# Substitutions in an antibody Fv against a DUF4250 protein

The target is a DUF4250 domain-containing protein from Clostridioides difficile.

Target sequence: MDRYTFDNLPIKEQIQYINNKLLEGNTLTNTCKDIGIGRTTIRNRFKQHGYEFNPTKKLYISIIEVVELESSSKVVRATLAMTIL

Starting Fv, numbered sequentially along each chain: VH: EVQLQESGPSLVKPSQTLSLTCSVTGDSSTSGRVSWIRKFPGNKLEYMGYIYSDGSIQYHPSLKSRISITRDTSKNQYYLQLNSVTTEDTATYYCARGSMEYWGQGTSVTVSS VL: DIVLTQSPATLSVTPGDSVSLSCRASQSVGQYLHWYQQKSHESPRLLIKYASTLMSGIPSRFSGSGSGTDFTLSINSVETEDFGMYFCQQLAKGPGTFGGGTKLEIK

All structures and outcomes here come from computation, not measurement.

## Round 1: VH D54Y/VL K93M

VH Asp54 forms a salt bridge with target Arg45, while VL Lys93 only grazes target Asp2, Tyr4 and Thr5. With tyrosine and methionine in their places, predicted binding is greatly reduced. No reliable pose emerges. Losing the salt bridge is a plausible cause, though the two substitutions cannot be separated.

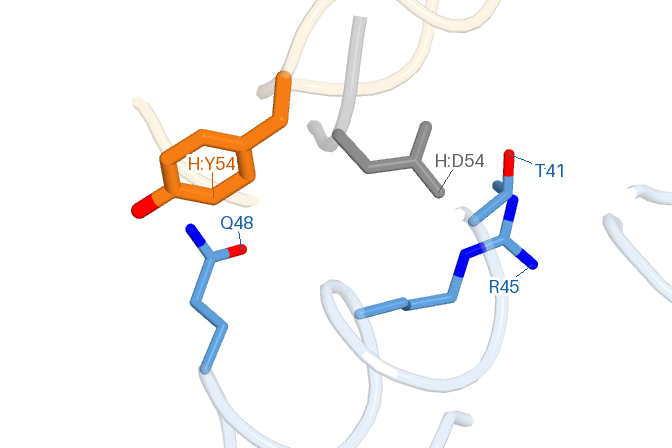
VH D54Y is shown with the old side chain gray, the new one orange, and target Thr41, Arg45 and Gln48 blue. The close-ups each come from a single predicted structure, whose polar contacts are dashed; the text goes by what most predictions agree on, which may be fewer bonds.

## Round 2: VH R33M

VH Arg33 hydrogen-bonds to the backbone of target Asp7 and rests against Asn8. Methionine greatly improves predicted binding, giving the best design so far.

Met33 packs against both target residues, and VH Ser99 gains a hydrogen bond to target Asn8. A flexible, uncharged chain probably fits here without the cost of stripping water from arginine.

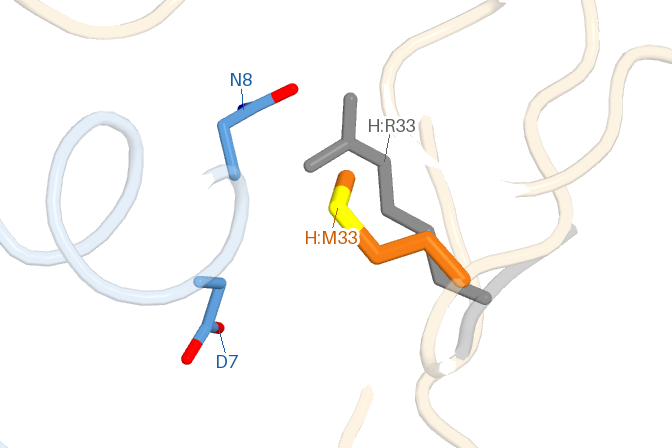
VH R33M appears beside target Asp7 and Asn8.

## Round 3: VH Y50E/VL L91T

VH Tyr50 lies against target Tyr4 and Asp7, hydrogen-bonding to the latter, and VL Leu91 contacts target Tyr4 and Asn8. Predicted binding is sharply reduced by this pair, and the Fv cannot be placed with confidence. Both substitutions remove nonpolar surface around target Tyr4, and glutamate may also repel Asp7.

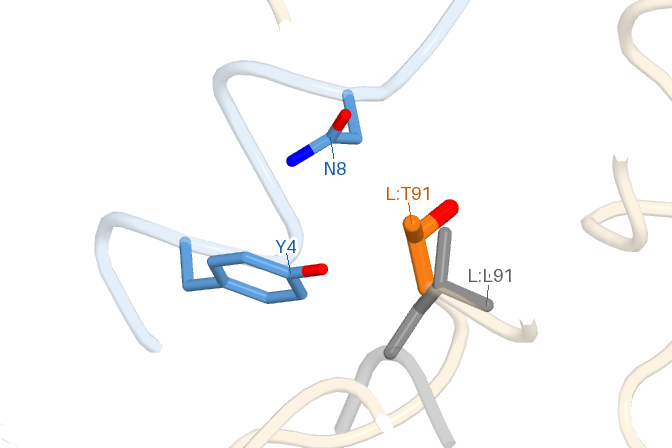
VL L91T is drawn with target Tyr4 and Asn8.

## Round 4: VH Y52N/VH Q58W

VH Tyr52 contacts target Asp7 and Arg45 and hydrogen-bonds to Gln14; VH Gln58 leans on target Arg3. Asparagine and tryptophan leave predicted binding greatly reduced.

Asn52 hardly reaches the target, Trp58 meets target Arg3 and Tyr4, and VH Ser99 loses its bond to target Asn8. Lost packing at 52 or disruptive bulk at 58 could be responsible.

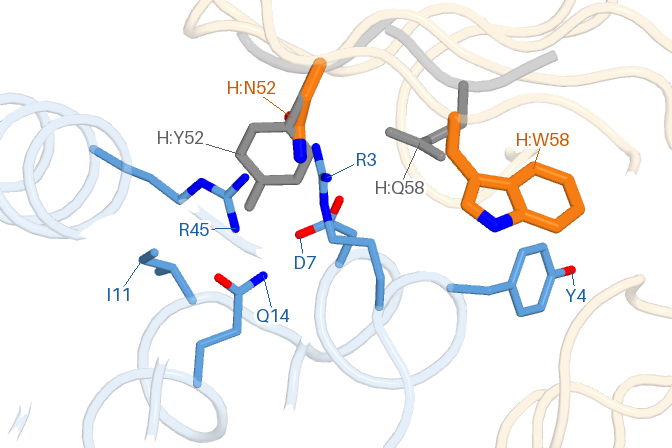
VH Y52N/Q58W is shown with target Arg3, Tyr4, Asp7, Ile11, Gln14 and Arg45.

## Round 5: VH M33K/VL G96V

VH Met33 sits against target Asp7 and Asn8, and VL Gly96 just brushes target Tyr4. Replacing both strongly reduces predicted binding and leaves no dependable pose. Lysine returns a charge to a site where methionine outperformed arginine, and valine may crowd target Tyr4; either could contribute.

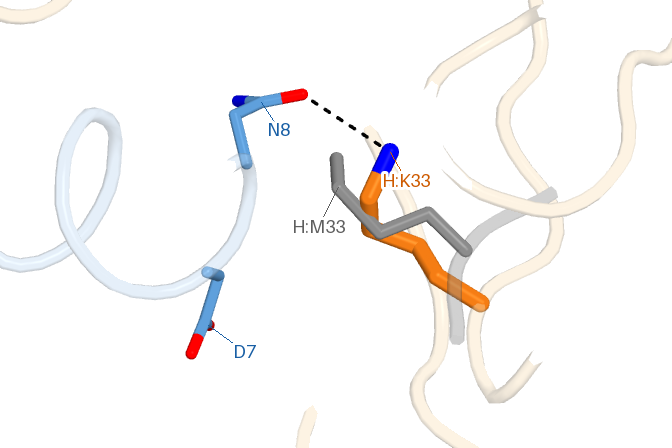
VH M33K appears with target Asp7 and Asn8.

## Round 6: VL A92K

VL Ala92 hydrogen-bonds to target Thr5 through its own backbone. With lysine, predicted binding is essentially unchanged, and alanine stays. The bond persists, as expected of one that needs no side chain. VL Tyr50 loses a bond to the backbone of target Asn8, apparently at little cost.

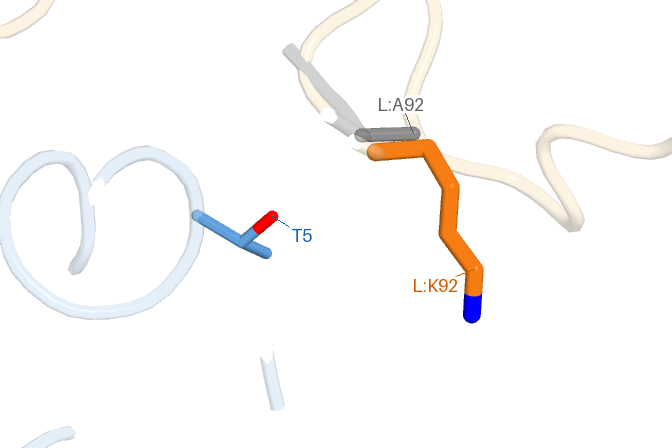
VL A92K is drawn beside target Thr5.

## Round 7: VH Y50F/VL A92I

Phenylalanine removes the hydroxyl from VH Tyr50, which contacts target Tyr4 and hydrogen-bonds to Asp7. Isoleucine enlarges VL Ala92, whose backbone bonds to target Thr5. Predicted binding is greatly reduced, with no trustworthy pose. The hydroxyl may be important, but the branched isoleucine could also be at fault.

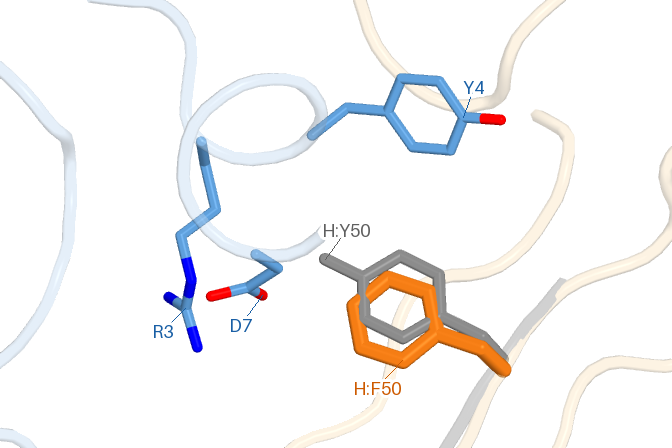
VH Y50F is laid onto the earlier design's pose, with target Arg3, Tyr4 and Asp7.

## Round 8: VH S31N/VH Q58R

VH Ser31 has no consistent target contact at this stage, and VH Gln58 touches target Arg3. Predicted binding is improved, and both substitutions join R33M in the best design so far.

Asn31 hydrogen-bonds to the backbone of target Asp7, Asn8 and Leu9, while VH Thr30 gains a backbone-to-backbone bond with target Ile11. An amide both donates and accepts hydrogen bonds, which suits exposed backbone. This may outweigh placing Arg58 near the like charge of target Arg3, although neither substitution is tested alone.

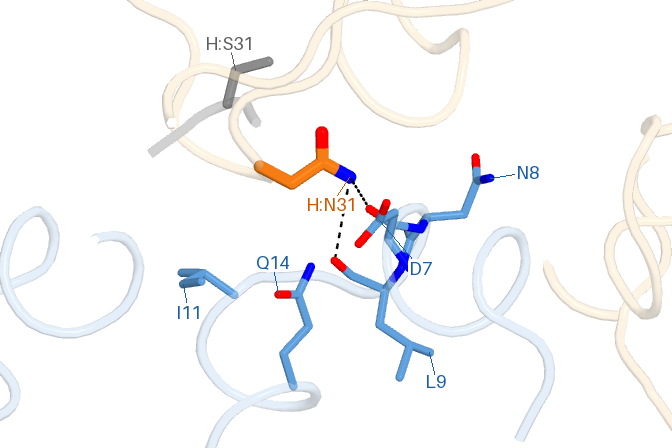
VH S31N is shown with target Asp7, Asn8, Leu9, Ile11 and Gln14.

## Round 9: VL L91A

VL Leu91 packs against target Tyr4 and Asn8, and its backbone bonds to Thr5. Trimming it to alanine reduces predicted binding. Ala91 keeps target Tyr4 and Thr5 but no longer reaches Asn8, and VH Ser99 also stops packing there. Leucine's length seems useful for filling this space.

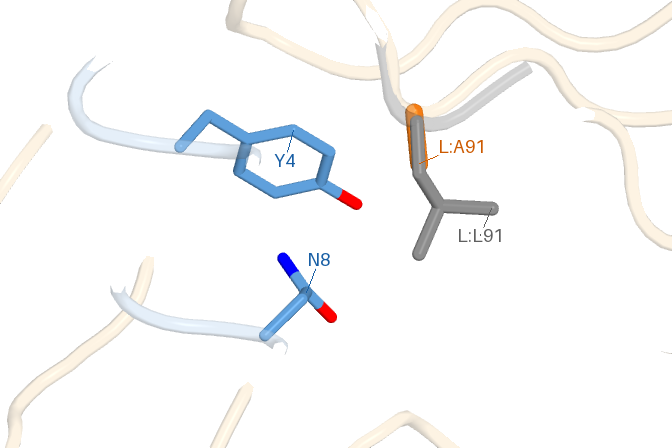
VL L91A appears beside target Tyr4 and Asn8.

## Round 10: VH N31E/VL G96S

VH Asn31 bonds to the target backbone from Asp7 to Leu9, and VL Gly96 skims target Tyr4. With glutamate and serine, predicted binding is reduced.

Glu31 rests on target His49 instead, VH Thr30 loses its bond to target Ile11, and Ser96 meets target Tyr4. A carboxylate cannot donate hydrogen bonds, which probably explains why the backbone contacts of position 31 disappear.

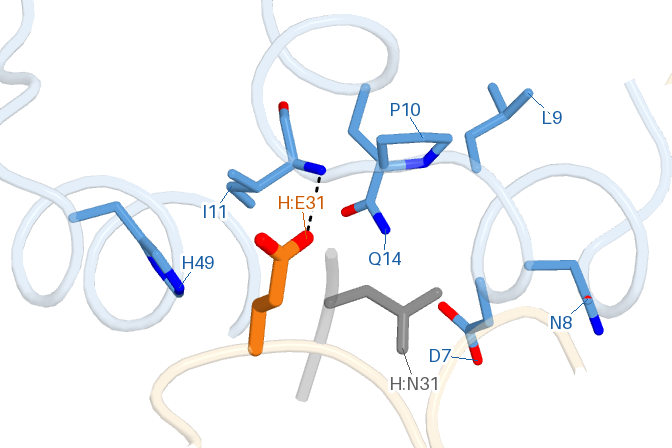
VH N31E is drawn with target Asp7, Asn8, Leu9, Pro10, Ile11, Gln14 and His49.

## Round 11: VH Y52T/VL G94F

VH Tyr52 touches target Asp7 and Arg45 and bonds to Gln14, while the backbone of VL Gly94 bonds to target Asp2. This pair improves predicted binding and is carried forward.

Both hydrogen bonds go, but Thr52 retains the packing and Phe94 settles against target Tyr4. VH Asn31 adds contacts with target Pro10 and Ile11, VH Ser53 bonds to target His49, and VH Arg58 leaves target Arg3. Aromatic packing, a closer fit and less repulsion may all contribute.

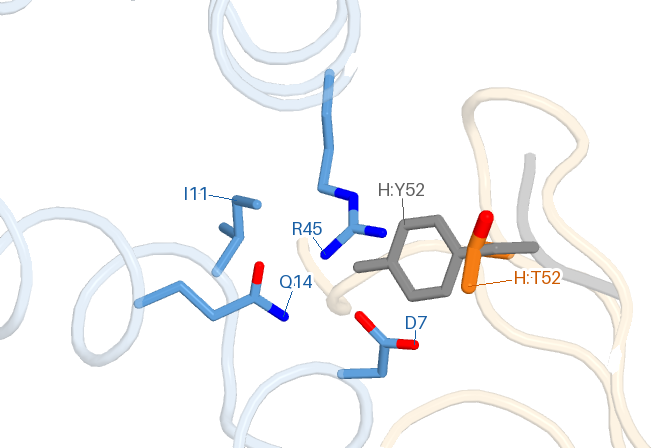
VH Y52T is shown with target Asp7, Ile11, Gln14 and Arg45.

## Round 12: VL Y50V/VL Q89V

VL Tyr50 now only grazes target Asn8, Leu9 and Pro10, as VL Gln89 does target Tyr4. Valine at both positions greatly reduces predicted binding and yields no reliable pose. Such faint contacts do not explain the loss; these residues may support neighbouring loops.

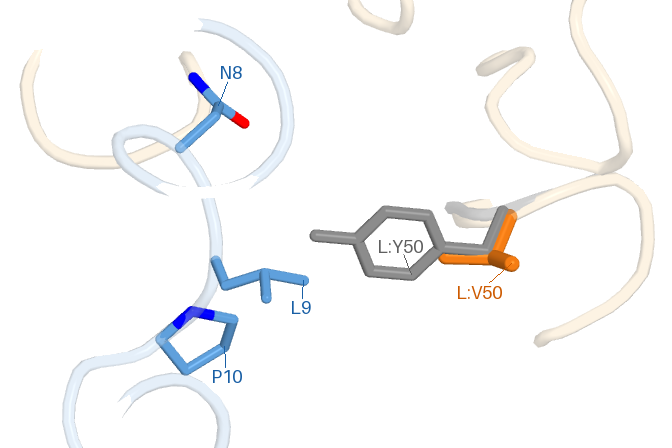
VL Y50V is laid onto the earlier design's pose, with target Asn8, Leu9 and Pro10.

## Round 13: VH T30G

VH Thr30 makes marginal contact with target Ile11 and His49. Predicted binding is about unchanged with glycine, so threonine stays. Gly30 is similarly peripheral, suggesting that this side chain contributes little.

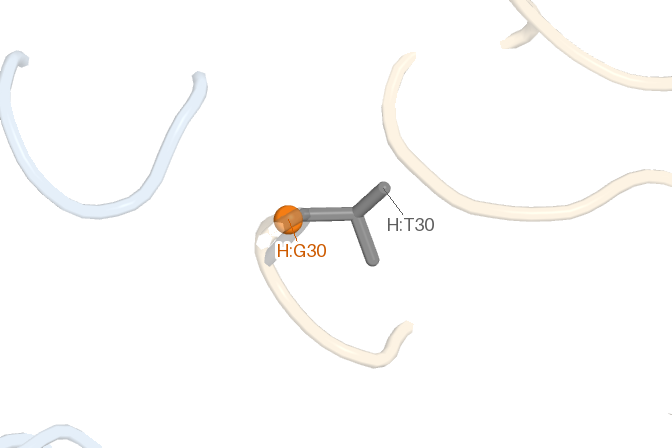
VH T30G is shown with no target residue near enough to draw.

## Round 14: VH S29I/VL A92G

VH Ser29 has no lasting target contact, and the backbone of VL Ala92 bonds to target Thr5. Together, isoleucine and glycine sharply reduce predicted binding.

Ile29 gains no contact and Gly92 keeps the bond, but VH Asn31 loses its bonds to the target backbone. The effect looks indirect: isoleucine may reshape the loop carrying Asn31, or glycine may loosen its own loop.

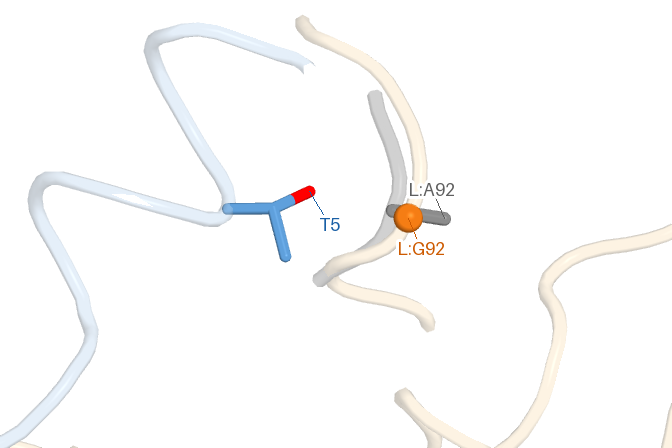
VL A92G appears beside target Thr5.

## Round 15: VH T52D/VH S56D

VH Thr52 lies against target Asp7 and Arg45, and VH Ser56 hydrogen-bonds to target Arg3. With aspartate at both, predicted binding is reduced.

Both form salt bridges with target Arg3, and Asp52 also pairs with target Arg45. However, Asp52 sits near target Asp7, and VH Ser53 loses its bonds to target Gln48 and His49. On this patch of mixed charge, repulsion and lost bonds may outweigh the new attractions.

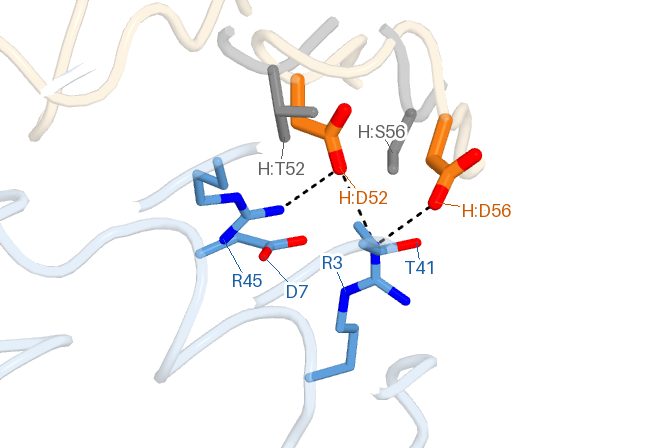
VH T52D/S56D is drawn with target Arg3, Asp7, Thr41 and Arg45.

## Round 16: VL L91N/VL G96I

VL Leu91 contacts target Tyr4, Thr5 and Asn8, while VL Gly96 scarcely meets Tyr4. Predicted binding is greatly reduced when they become asparagine and isoleucine.

Both new residues touch target Tyr4, but Asn91 misses target Asn8, the pose shifts, and VH Asn31 loses the backbone of target Asn8 and Leu9. Bulk at 96 may displace the target while polarity at 91 weakens packing.

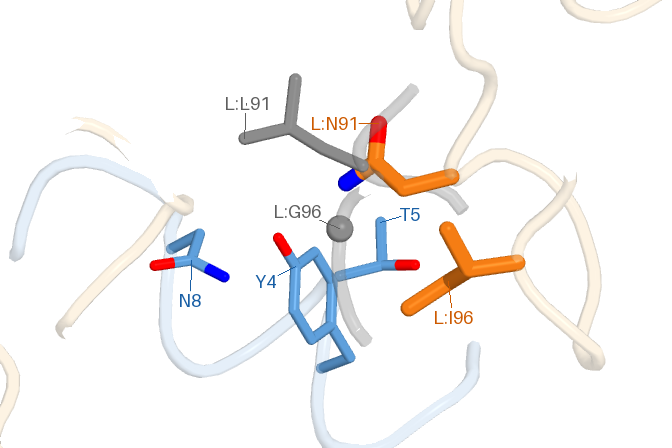
VL L91N/G96I is shown with target Tyr4, Thr5 and Asn8.

## Round 17: VH N31M/VL A92Y

VH Asn31 bonds to the target backbone and touches Pro10 and Ile11; VL Ala92 bonds to target Thr5. These substitutions strongly reduce predicted binding. Tyr92 preserves its backbone bond, whereas Met31 merely brushes target His49. Losing the amide is a likely cause, though tyrosine's bulk may add to it.

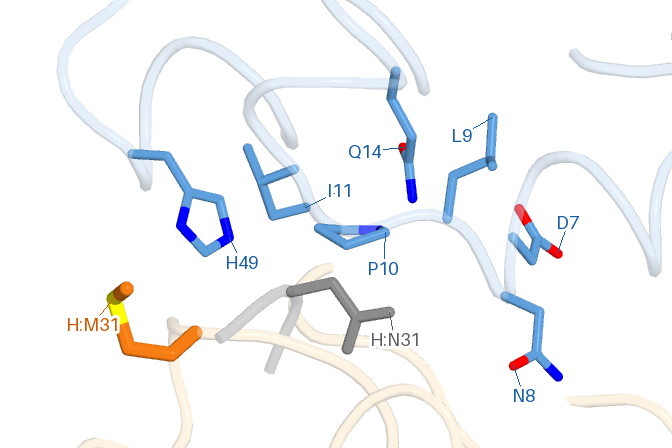
VH N31M appears with target Asp7, Asn8, Leu9, Pro10, Ile11, Gln14 and His49.

## Round 18: VH S99T/VL G96A

VH Ser99 bonds to the backbone of target Asn8, and VL Gly96 lightly touches target Tyr4. Each gains a methyl group, and predicted binding is greatly reduced.

Thr99 trades its bond for packing against target Asn8, and the backbone of Ala96 bonds to target Tyr4. The pose shifts, and VH Asn31 again loses the backbone of target Asn8 and Leu9. One or both sites probably lack spare room.

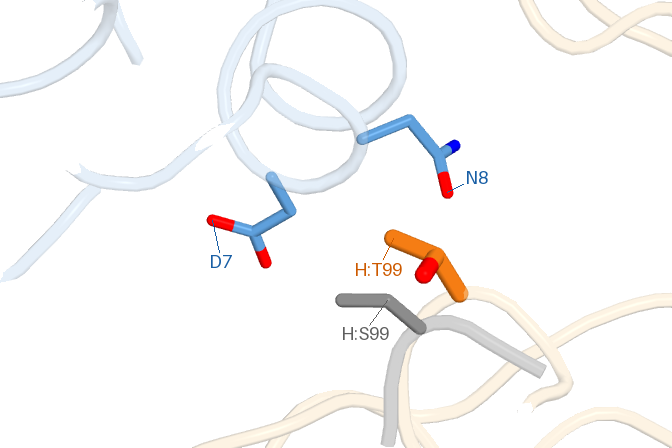
VH S99T is shown with target Asp7 and Asn8, the old binder laid onto the new pose.

## The resulting design

The overall best design, from round 11, carries VH S31N/R33M/Y52T/Q58R and VL G94F. Its predicted binding is greatly improved over the start, and its interface is modelled with confidence.

Final Fv: VH: EVQLQESGPSLVKPSQTLSLTCSVTGDSSTNGMVSWIRKFPGNKLEYMGYITSDGSIRYHPSLKSRISITRDTSKNQYYLQLNSVTTEDTATYYCARGSMEYWGQGTSVTVSS VL: DIVLTQSPATLSVTPGDSVSLSCRASQSVGQYLHWYQQKSHESPRLLIKYASTLMSGIPSRFSGSGSGTDFTLSINSVETEDFGMYFCQQLAKFPGTFGGGTKLEIK

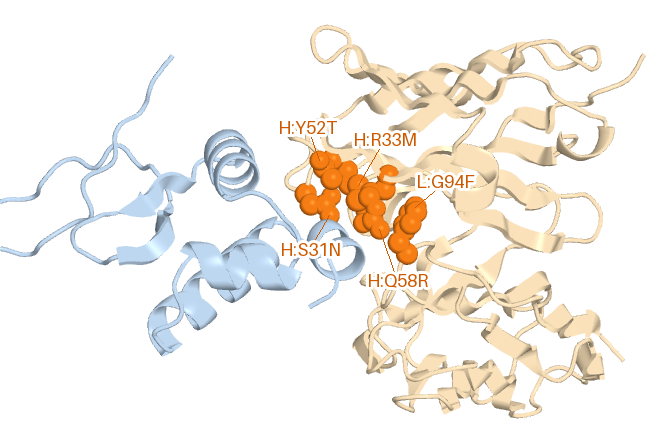
The final complex shows the target in pale blue and the binder in pale orange, with side chains that differ from the start as orange spheres.

## What this target wants from a binder

The predictions favor uncharged, closely fitting side chains along target Tyr4 to Ile11. The clearest evidence, from single substitutions, supports methionine at VH 33 against target Asp7 and Asn8, and leucine at VL 91 against target Tyr4 and Asn8. Paired substitutions suggest asparagine at VH 31 for the target backbone, tyrosine at VH 50 for target Tyr4 and Asp7, and compact threonine at VH 52 together with an aromatic ring at VL 94. Nearby, the favored design keeps acidic VH Asp54 for target Arg45, and small hydrogen-bonding serines at VH 53 and 56.

The predictions argue against positive charge at VH 33, shorter side chains at VL 91, replacing the amide at VH 31, and acids at VH 50 or 52 near target Asp7. They also favor leaving VL Tyr50 and Gln89 alone despite their faint contacts. Finally, they favor glycine at VL 96: every replacement, though always paired with another substitution, comes with reduced predicted binding.